# Designing a minibinder for a Pantoea cypripedii type III secretion protein

The target is a type III secretion protein from Pantoea cypripedii, or possibly one domain of it.

Target sequence: MSPNLFHKLGELNRRRKLQCLAKLDEMQRTIARLDARIADNEQARKQALLSIKQAMLHLTLLQSVGTQEVYDVRLLEAAMRRNILQLETEAEQYQKDKIRHESEAQDLRKIARYFGVKEEKMVRAGARSQKDTCQH

Starting binder: SAAIKLLQYLIEVAATRLKNPKFNSPEIAKALAKILKRREKKQRENPGSESDEERRLRARAIELIEEVLKGA

Every structure and binding effect described here is a computational prediction, not a measurement.

## Ser25Leu

Problem: Binder Ser25, in the loop between helices 1 and 2, rests against target Asn83. What happens with leucine here?

Solution: The candidate ranks far lower, with no reliable binding pose. A bulky, nonpolar side chain may fit poorly in this loop beside a polar partner.

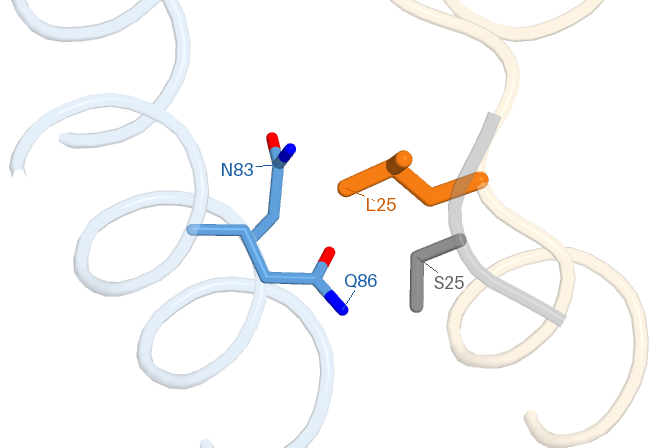
Ser25Leu near target Asn83 and Gln86, with the old side chain gray, the new one orange and target residues blue. The close-ups each come from a single predicted structure, whose polar contacts are dashed; the description keeps to bonds found in a majority of the models.

## Arg17Met

Problem: Binder Arg17, on helix 1, has no consistent target contact. Does methionine make a difference?

Solution: The modelled interaction gets stronger, and this becomes the parent sequence. Met17 has no consistent contact either, so direct packing does not explain the gain. Elsewhere, binder Tyr9 and Lys22 gain hydrogen bonds to target Ser51 and Tyr94, respectively.

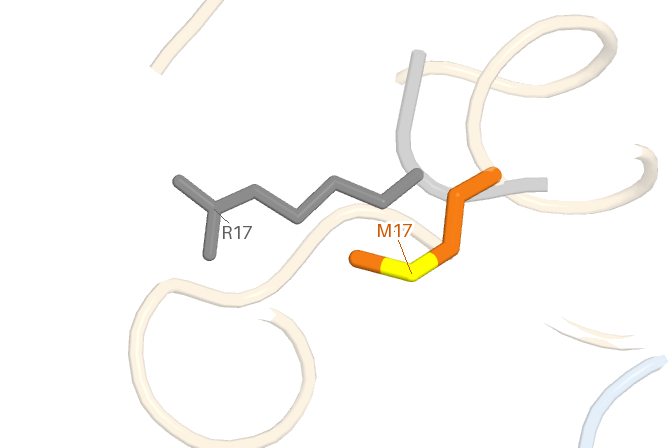
Arg17Met, with no target residue near enough to draw.

## Lys22Ser/Leu32Lys

Problem: In the binder's loop, Lys22 touches target Asp40 and Leu87, hydrogen-bonds to Asn41 and Tyr94, and forms a salt bridge with Glu90. Binder Leu32, on helix 2, meets target Leu76. How do serine at 22 and lysine at 32 fare?

Solution: They rank far lower, and no convincing complex emerges. Serine lacks lysine's reach and charge, while Lys32 brings charge to a hydrophobic contact. Either could be responsible.

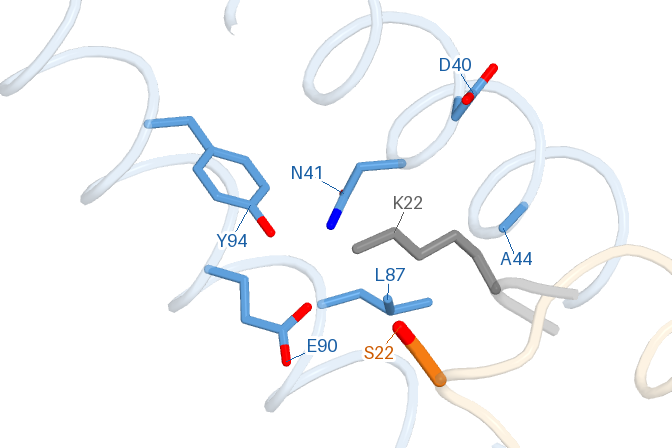
Lys22Ser with target Asp40, Asn41, Leu87, Glu90 and Tyr94.

## Tyr9Leu/Glu12Asn

Problem: On helix 1, binder Tyr9 hydrogen-bonds to target Ser51 and lies against Ala55, His58 and Leu76. Binder Glu12 grazes target Gln54. What follows from leucine at 9 and asparagine at 12?

Solution: The ranking is essentially unchanged, and the parent sequence stays. Leu9 keeps target Ala55 and Leu76, and Asn12 remains peripheral. The tyrosine's hydrogen bonds appear dispensable here.

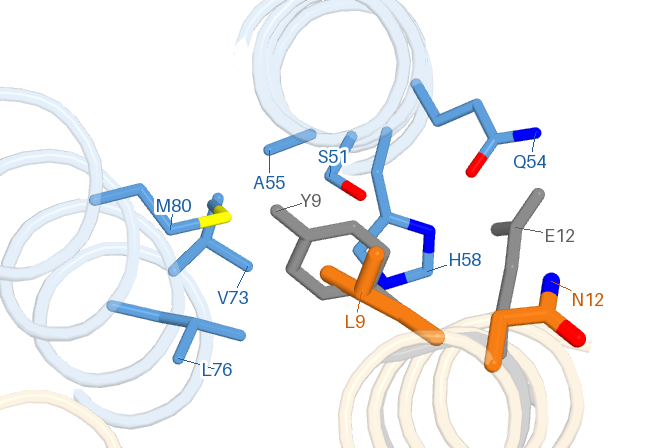
Tyr9Leu/Glu12Asn near target Ser51, Gln54, Ala55, His58 and Leu76.

## Tyr9Met/Ile35His

Problem: Binder Tyr9, with those same contacts, becomes methionine. Binder Ile35, which sits against target Asp72 and Leu76 from helix 2, becomes histidine. What is the effect?

Solution: A much weaker binder is expected, with no dependable pose. Histidine's polar ring may suit target Leu76 poorly, but its effect cannot be separated from that of Met9.

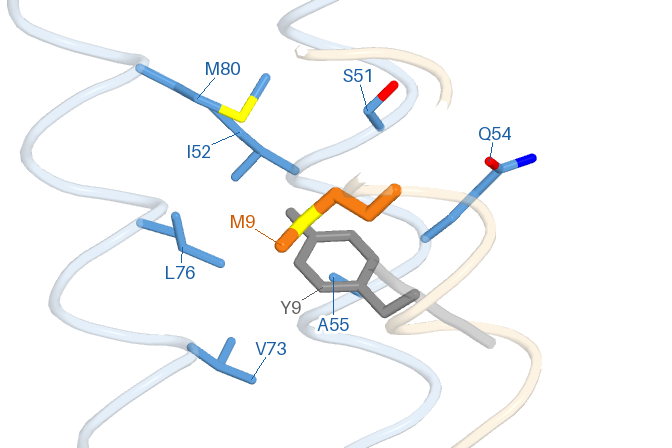
Tyr9Met near target Ser51, Ala55, Val73 and Leu76.

## Leu6Asn/Phe23Ile

Problem: Binder Leu6, on helix 1, touches target Glu69 and Asp72. In the loop, binder Phe23 touches target Gln47, Ala48 and Met80. How do asparagine at 6 and isoleucine at 23 compare?

Solution: The modelled interaction gets weaker. Asn6 retains only target Glu69, while Ile23 trades Ala48 for Ala44. Reduced nonpolar surface is a plausible cause, though neither substitution is isolated.

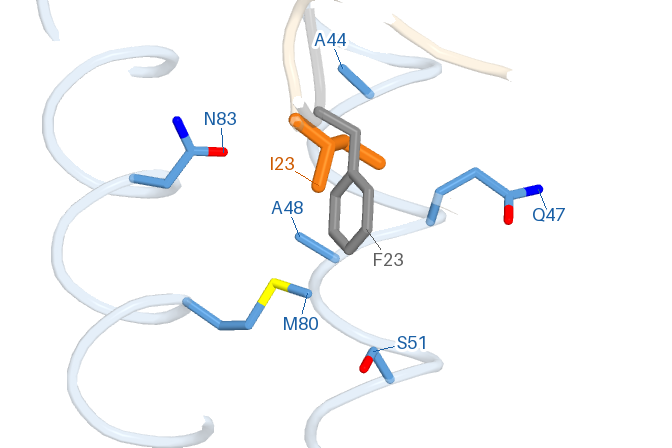
Phe23Ile near target Ala44, Gln47, Ala48 and Met80.

## Leu10Met/Ile35Val

Problem: Binder Leu10, on helix 1, only brushes target Leu76, and binder Ile35 contacts target Asp72 and Leu76. What do methionine at 10 and valine at 35 do?

Solution: The candidate ranks higher and becomes the parent sequence. Met10 reaches target Ala55, Val73, Leu76, Glu77 and Met80, while Val35 keeps isoleucine's partners. The pose shifts, bringing binder Leu6 against target His58 and Leu59. Flexible methionine probably fills a largely hydrophobic space, although the smaller valine may also help the binder settle.

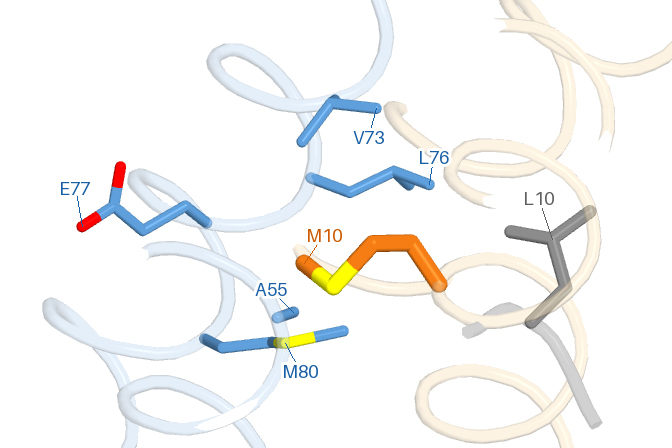
Leu10Met with target Ala55, Val73, Leu76, Glu77 and Met80.

## Phe23Val

Problem: Binder Phe23 now lies against target Ala44, Ala48, Asn83, Ile84 and Leu87. What if it becomes valine?

Solution: The candidate ranks about level and is not kept. Val23 touches target Ala44 and Met80, and the pose shifts again. New helix 1 contacts, including binder Lys5 against target His58 and Leu62, may offset the missing ring.

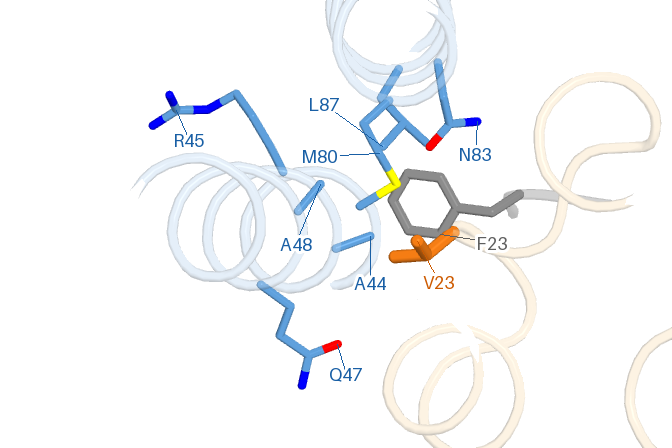
Phe23Val near target Ala44, Ala48, Met80, Asn83 and Leu87.

## Leu6Glu/Leu32Gln

Problem: Binder Leu6 nestles among target Ala55, His58, Leu59, Leu62 and Val73, and binder Leu32 meets target Leu76. What comes of glutamate at 6 and glutamine at 32?

Solution: The modelled interaction gets much weaker, and the binder adopts a different pose. Glu6 pairs with target Arg82, and Gln32 has no consistent contact. Polar groups probably cannot replace the leucines on this hydrophobic surface, though their separate effects are unknown.

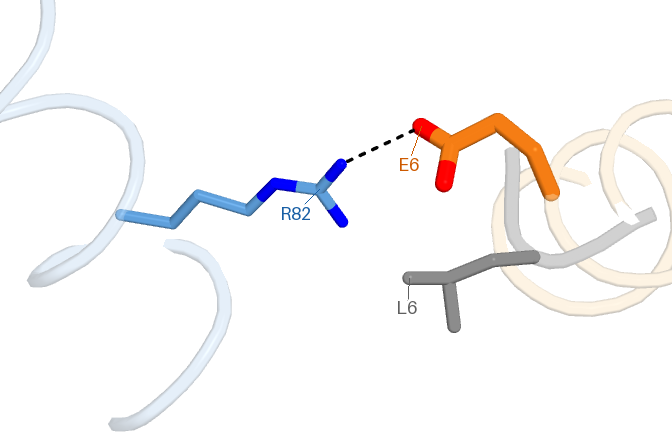
Leu6Glu and target Arg82, with the two binders superimposed.

## Ala14Asp/Lys42Arg

Problem: Binder Ala14, on helix 1, lightly touches target Leu76 and Met80. Binder Lys42, on helix 2, forms a salt bridge with target Glu69. How do aspartate at 14 and arginine at 42 perform?

Solution: The candidate ranks far lower and lacks a credible pose. Arginine preserves the positive charge, so aspartate beside hydrophobic residues is the likelier cause, but it is not tested alone.

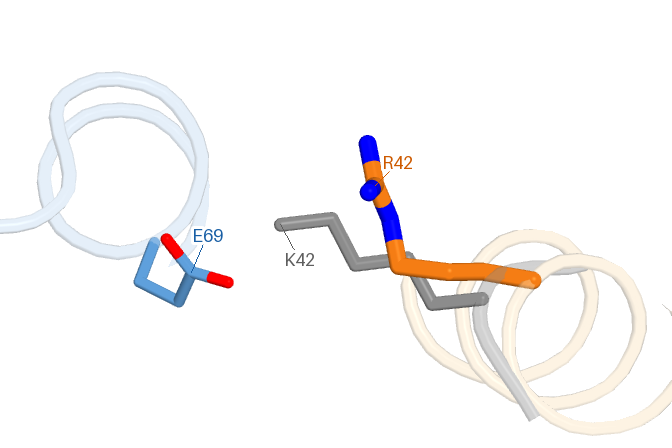
Lys42Arg and target Glu69, with the candidate laid onto the parent's pose.

## Val35Met

Problem: Binder Val35 contacts target Asp72 and Leu76. What does a longer methionine do?

Solution: This is expected to be a weaker binder. Met35 keeps target Asp72 but loses Leu76, and some helix 1 contacts disappear. The site seems to prefer a compact, branched side chain such as valine or isoleucine.

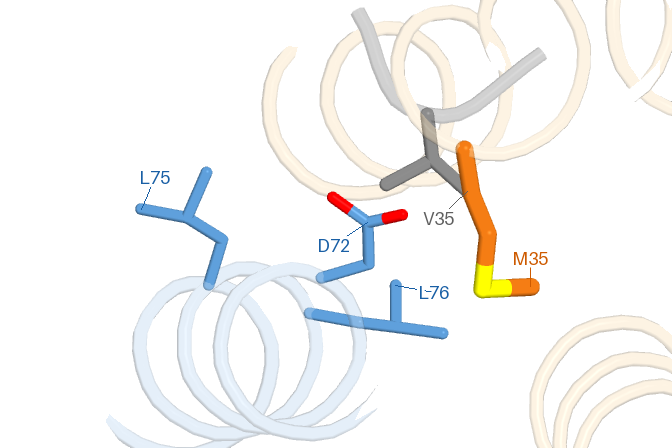
Val35Met near target Asp72, Leu75 and Leu76.

## Ile28Met

Problem: On helix 2, binder Ile28 rests on target Ala79, Met80 and Asn83. How does methionine compare?

Solution: The ranking hardly moves, so isoleucine stays. Met28 reaches the same partners, suggesting that its flexible chain can cover the same surface.

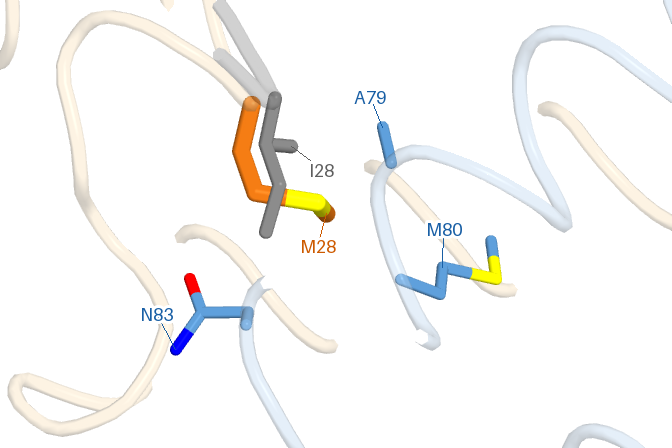
Ile28Met with target Ala79, Met80 and Asn83.

## Val13Ile/Lys42Leu

Problem: Binder Val13, on helix 1, touches target Ser51 and Met80, while binder Lys42 pairs with target Glu69. What results from isoleucine at 13 and leucine at 42?

Solution: A stronger binder is expected, and both substitutions enter the parent sequence. Ile13 keeps valine's partners, and Leu42 leans on target Glu69 without a salt bridge. Binder Met10 gains target Met56, and binder Ala14 settles on target Leu76. Snugger helix 1 packing may explain the gain, but neither substitution can claim it alone.

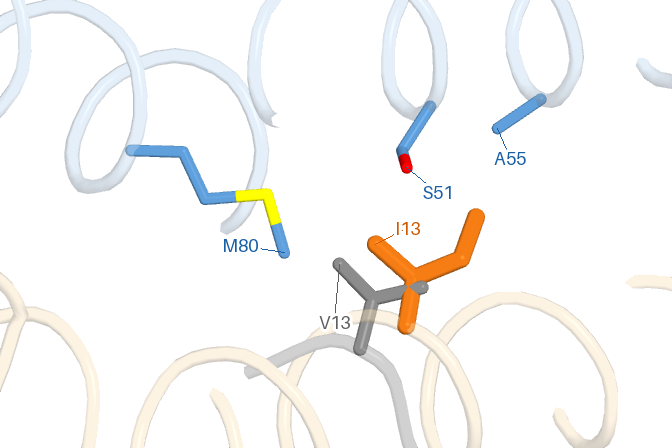
Val13Ile near target Ser51, Ala55 and Met80.

## Ile28Leu

Problem: Binder Ile28 still touches target Ala79, Met80 and Asn83. Does its isomer leucine behave differently?

Solution: The candidate ranks lower. Leu28 loses target Asn83, as does the backbone hydrogen bond from binder Lys22, although binder Ser25 gains a hydrogen bond there. Shape probably matters, since isoleucine and methionine both reach Asn83.

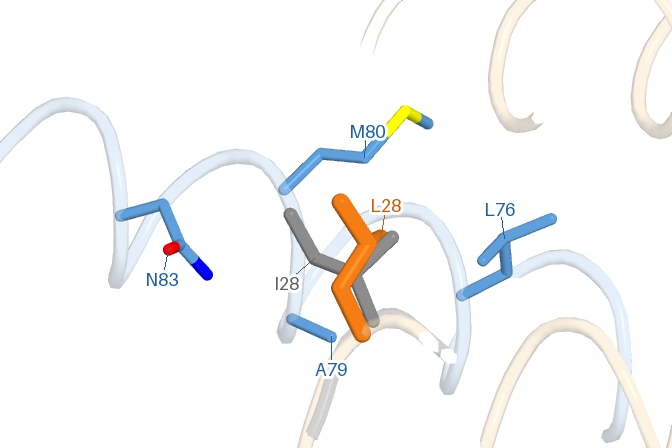
Ile28Leu near target Leu76, Ala79, Met80 and Asn83.

## Ile11Met/Lys34Leu

Problem: Binder Ile11, on helix 1, has no regular target contact, and binder Lys34, on helix 2, skims target Asp72 and Leu75. What changes with methionine at 11 and leucine at 34?

Solution: The modelled interaction stays about the same, and neither is kept. Met11 still lacks a partner and Leu34 still only skims the target, so both probably lie too far out to matter much.

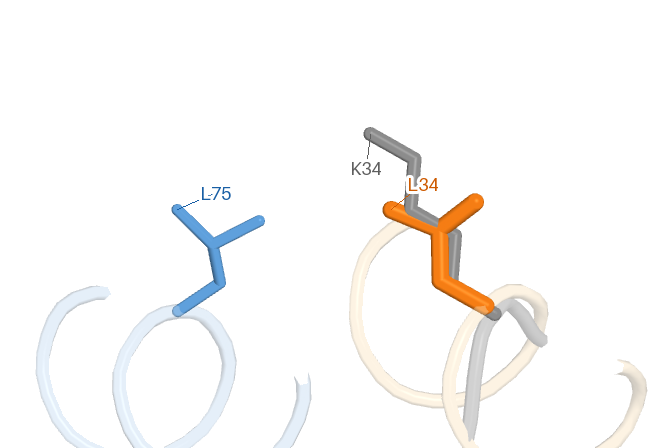
Lys34Leu beside target Leu75.

## Arg39Gln

Problem: Binder Arg39, on helix 2, has no consistent target contact in the parent sequence. What is the effect of glutamine?

Solution: The candidate ranks about the same, and arginine stays. Gln39 also finds no partner, so the charge here seems unimportant in this pose.

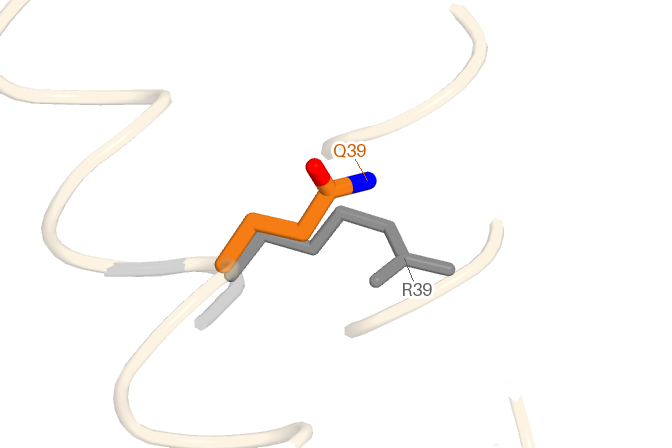
Arg39Gln, with no target residue within drawing range.

## Tyr9Met/Arg39Gln

Problem: Binder Tyr9 now lies against target Ala55 and His58, while binder Arg39 has no regular partner. How do methionine at 9 and glutamine at 39 fare together?

Solution: The modelled interaction gets weaker. Met9 keeps tyrosine's partners and adds target Val73, but binder Leu6 loses target Leu62 and Val73. Because Arg39Gln alone is neutral, Met9 is the likely cause. It may disturb neighboring packing, since the earlier tolerance of leucine argues against a strict need for a ring.

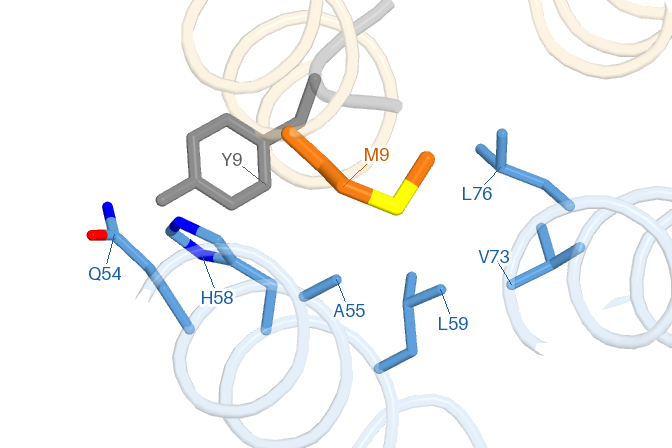
Tyr9Met near target Ala55, His58, Leu59 and Val73.

## The final design

The best design comes from the Val13Ile/Lys42Leu candidate and also carries Arg17Met and Leu10Met/Ile35Val. It ranks far higher than the starting binder, and its interface is predicted with confidence.

Final binder: SAAIKLLQYMIEIAATMLKNPKFNSPEIAKALAKVLKRREKLQRENPGSESDEERRLRARAIELIEEVLKGA

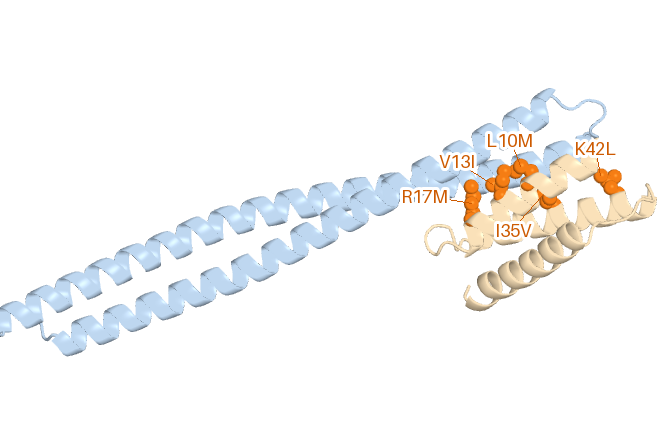
The whole final complex, with the target pale blue, the binder pale orange and side chains that differ from the start as orange spheres.

## What this target wants

The predictions favor a hydrophobic face on binder helix 1. Leu6 meets target Leu59, Leu62 and Val73, and long, flexible Met10 reaches target Met56, Val73 and Leu76. Binder Ile13 and Ala14 cover target Met80 and Leu76, respectively, and Met17 ends up against target Ala48, Ile52 and Met80. Position 9, beside target Ala55 and His58, favors tyrosine over methionine and tolerates leucine in an earlier pose.

On binder helix 2, the predictions favor isoleucine or methionine at 28, leucine at 32 and compact valine at 35, together covering target Leu76, Ala79, Met80 and Asn83. Polar contacts line the edges: binder Lys22 hydrogen-bonds to target Asn41 and Asn83, while binder Glu27 and Arg38 form salt bridges with target Arg82 and Asp72, respectively. Binder position 23 accepts phenylalanine or valine, and position 42 needs no charge.

The predictions disfavor leucine at binder positions 25 and 28 and methionine at 35. They also argue against polar or charged side chains at 6, 14, 32 and 35, and against serine at 22, though that evidence comes only from paired substitutions.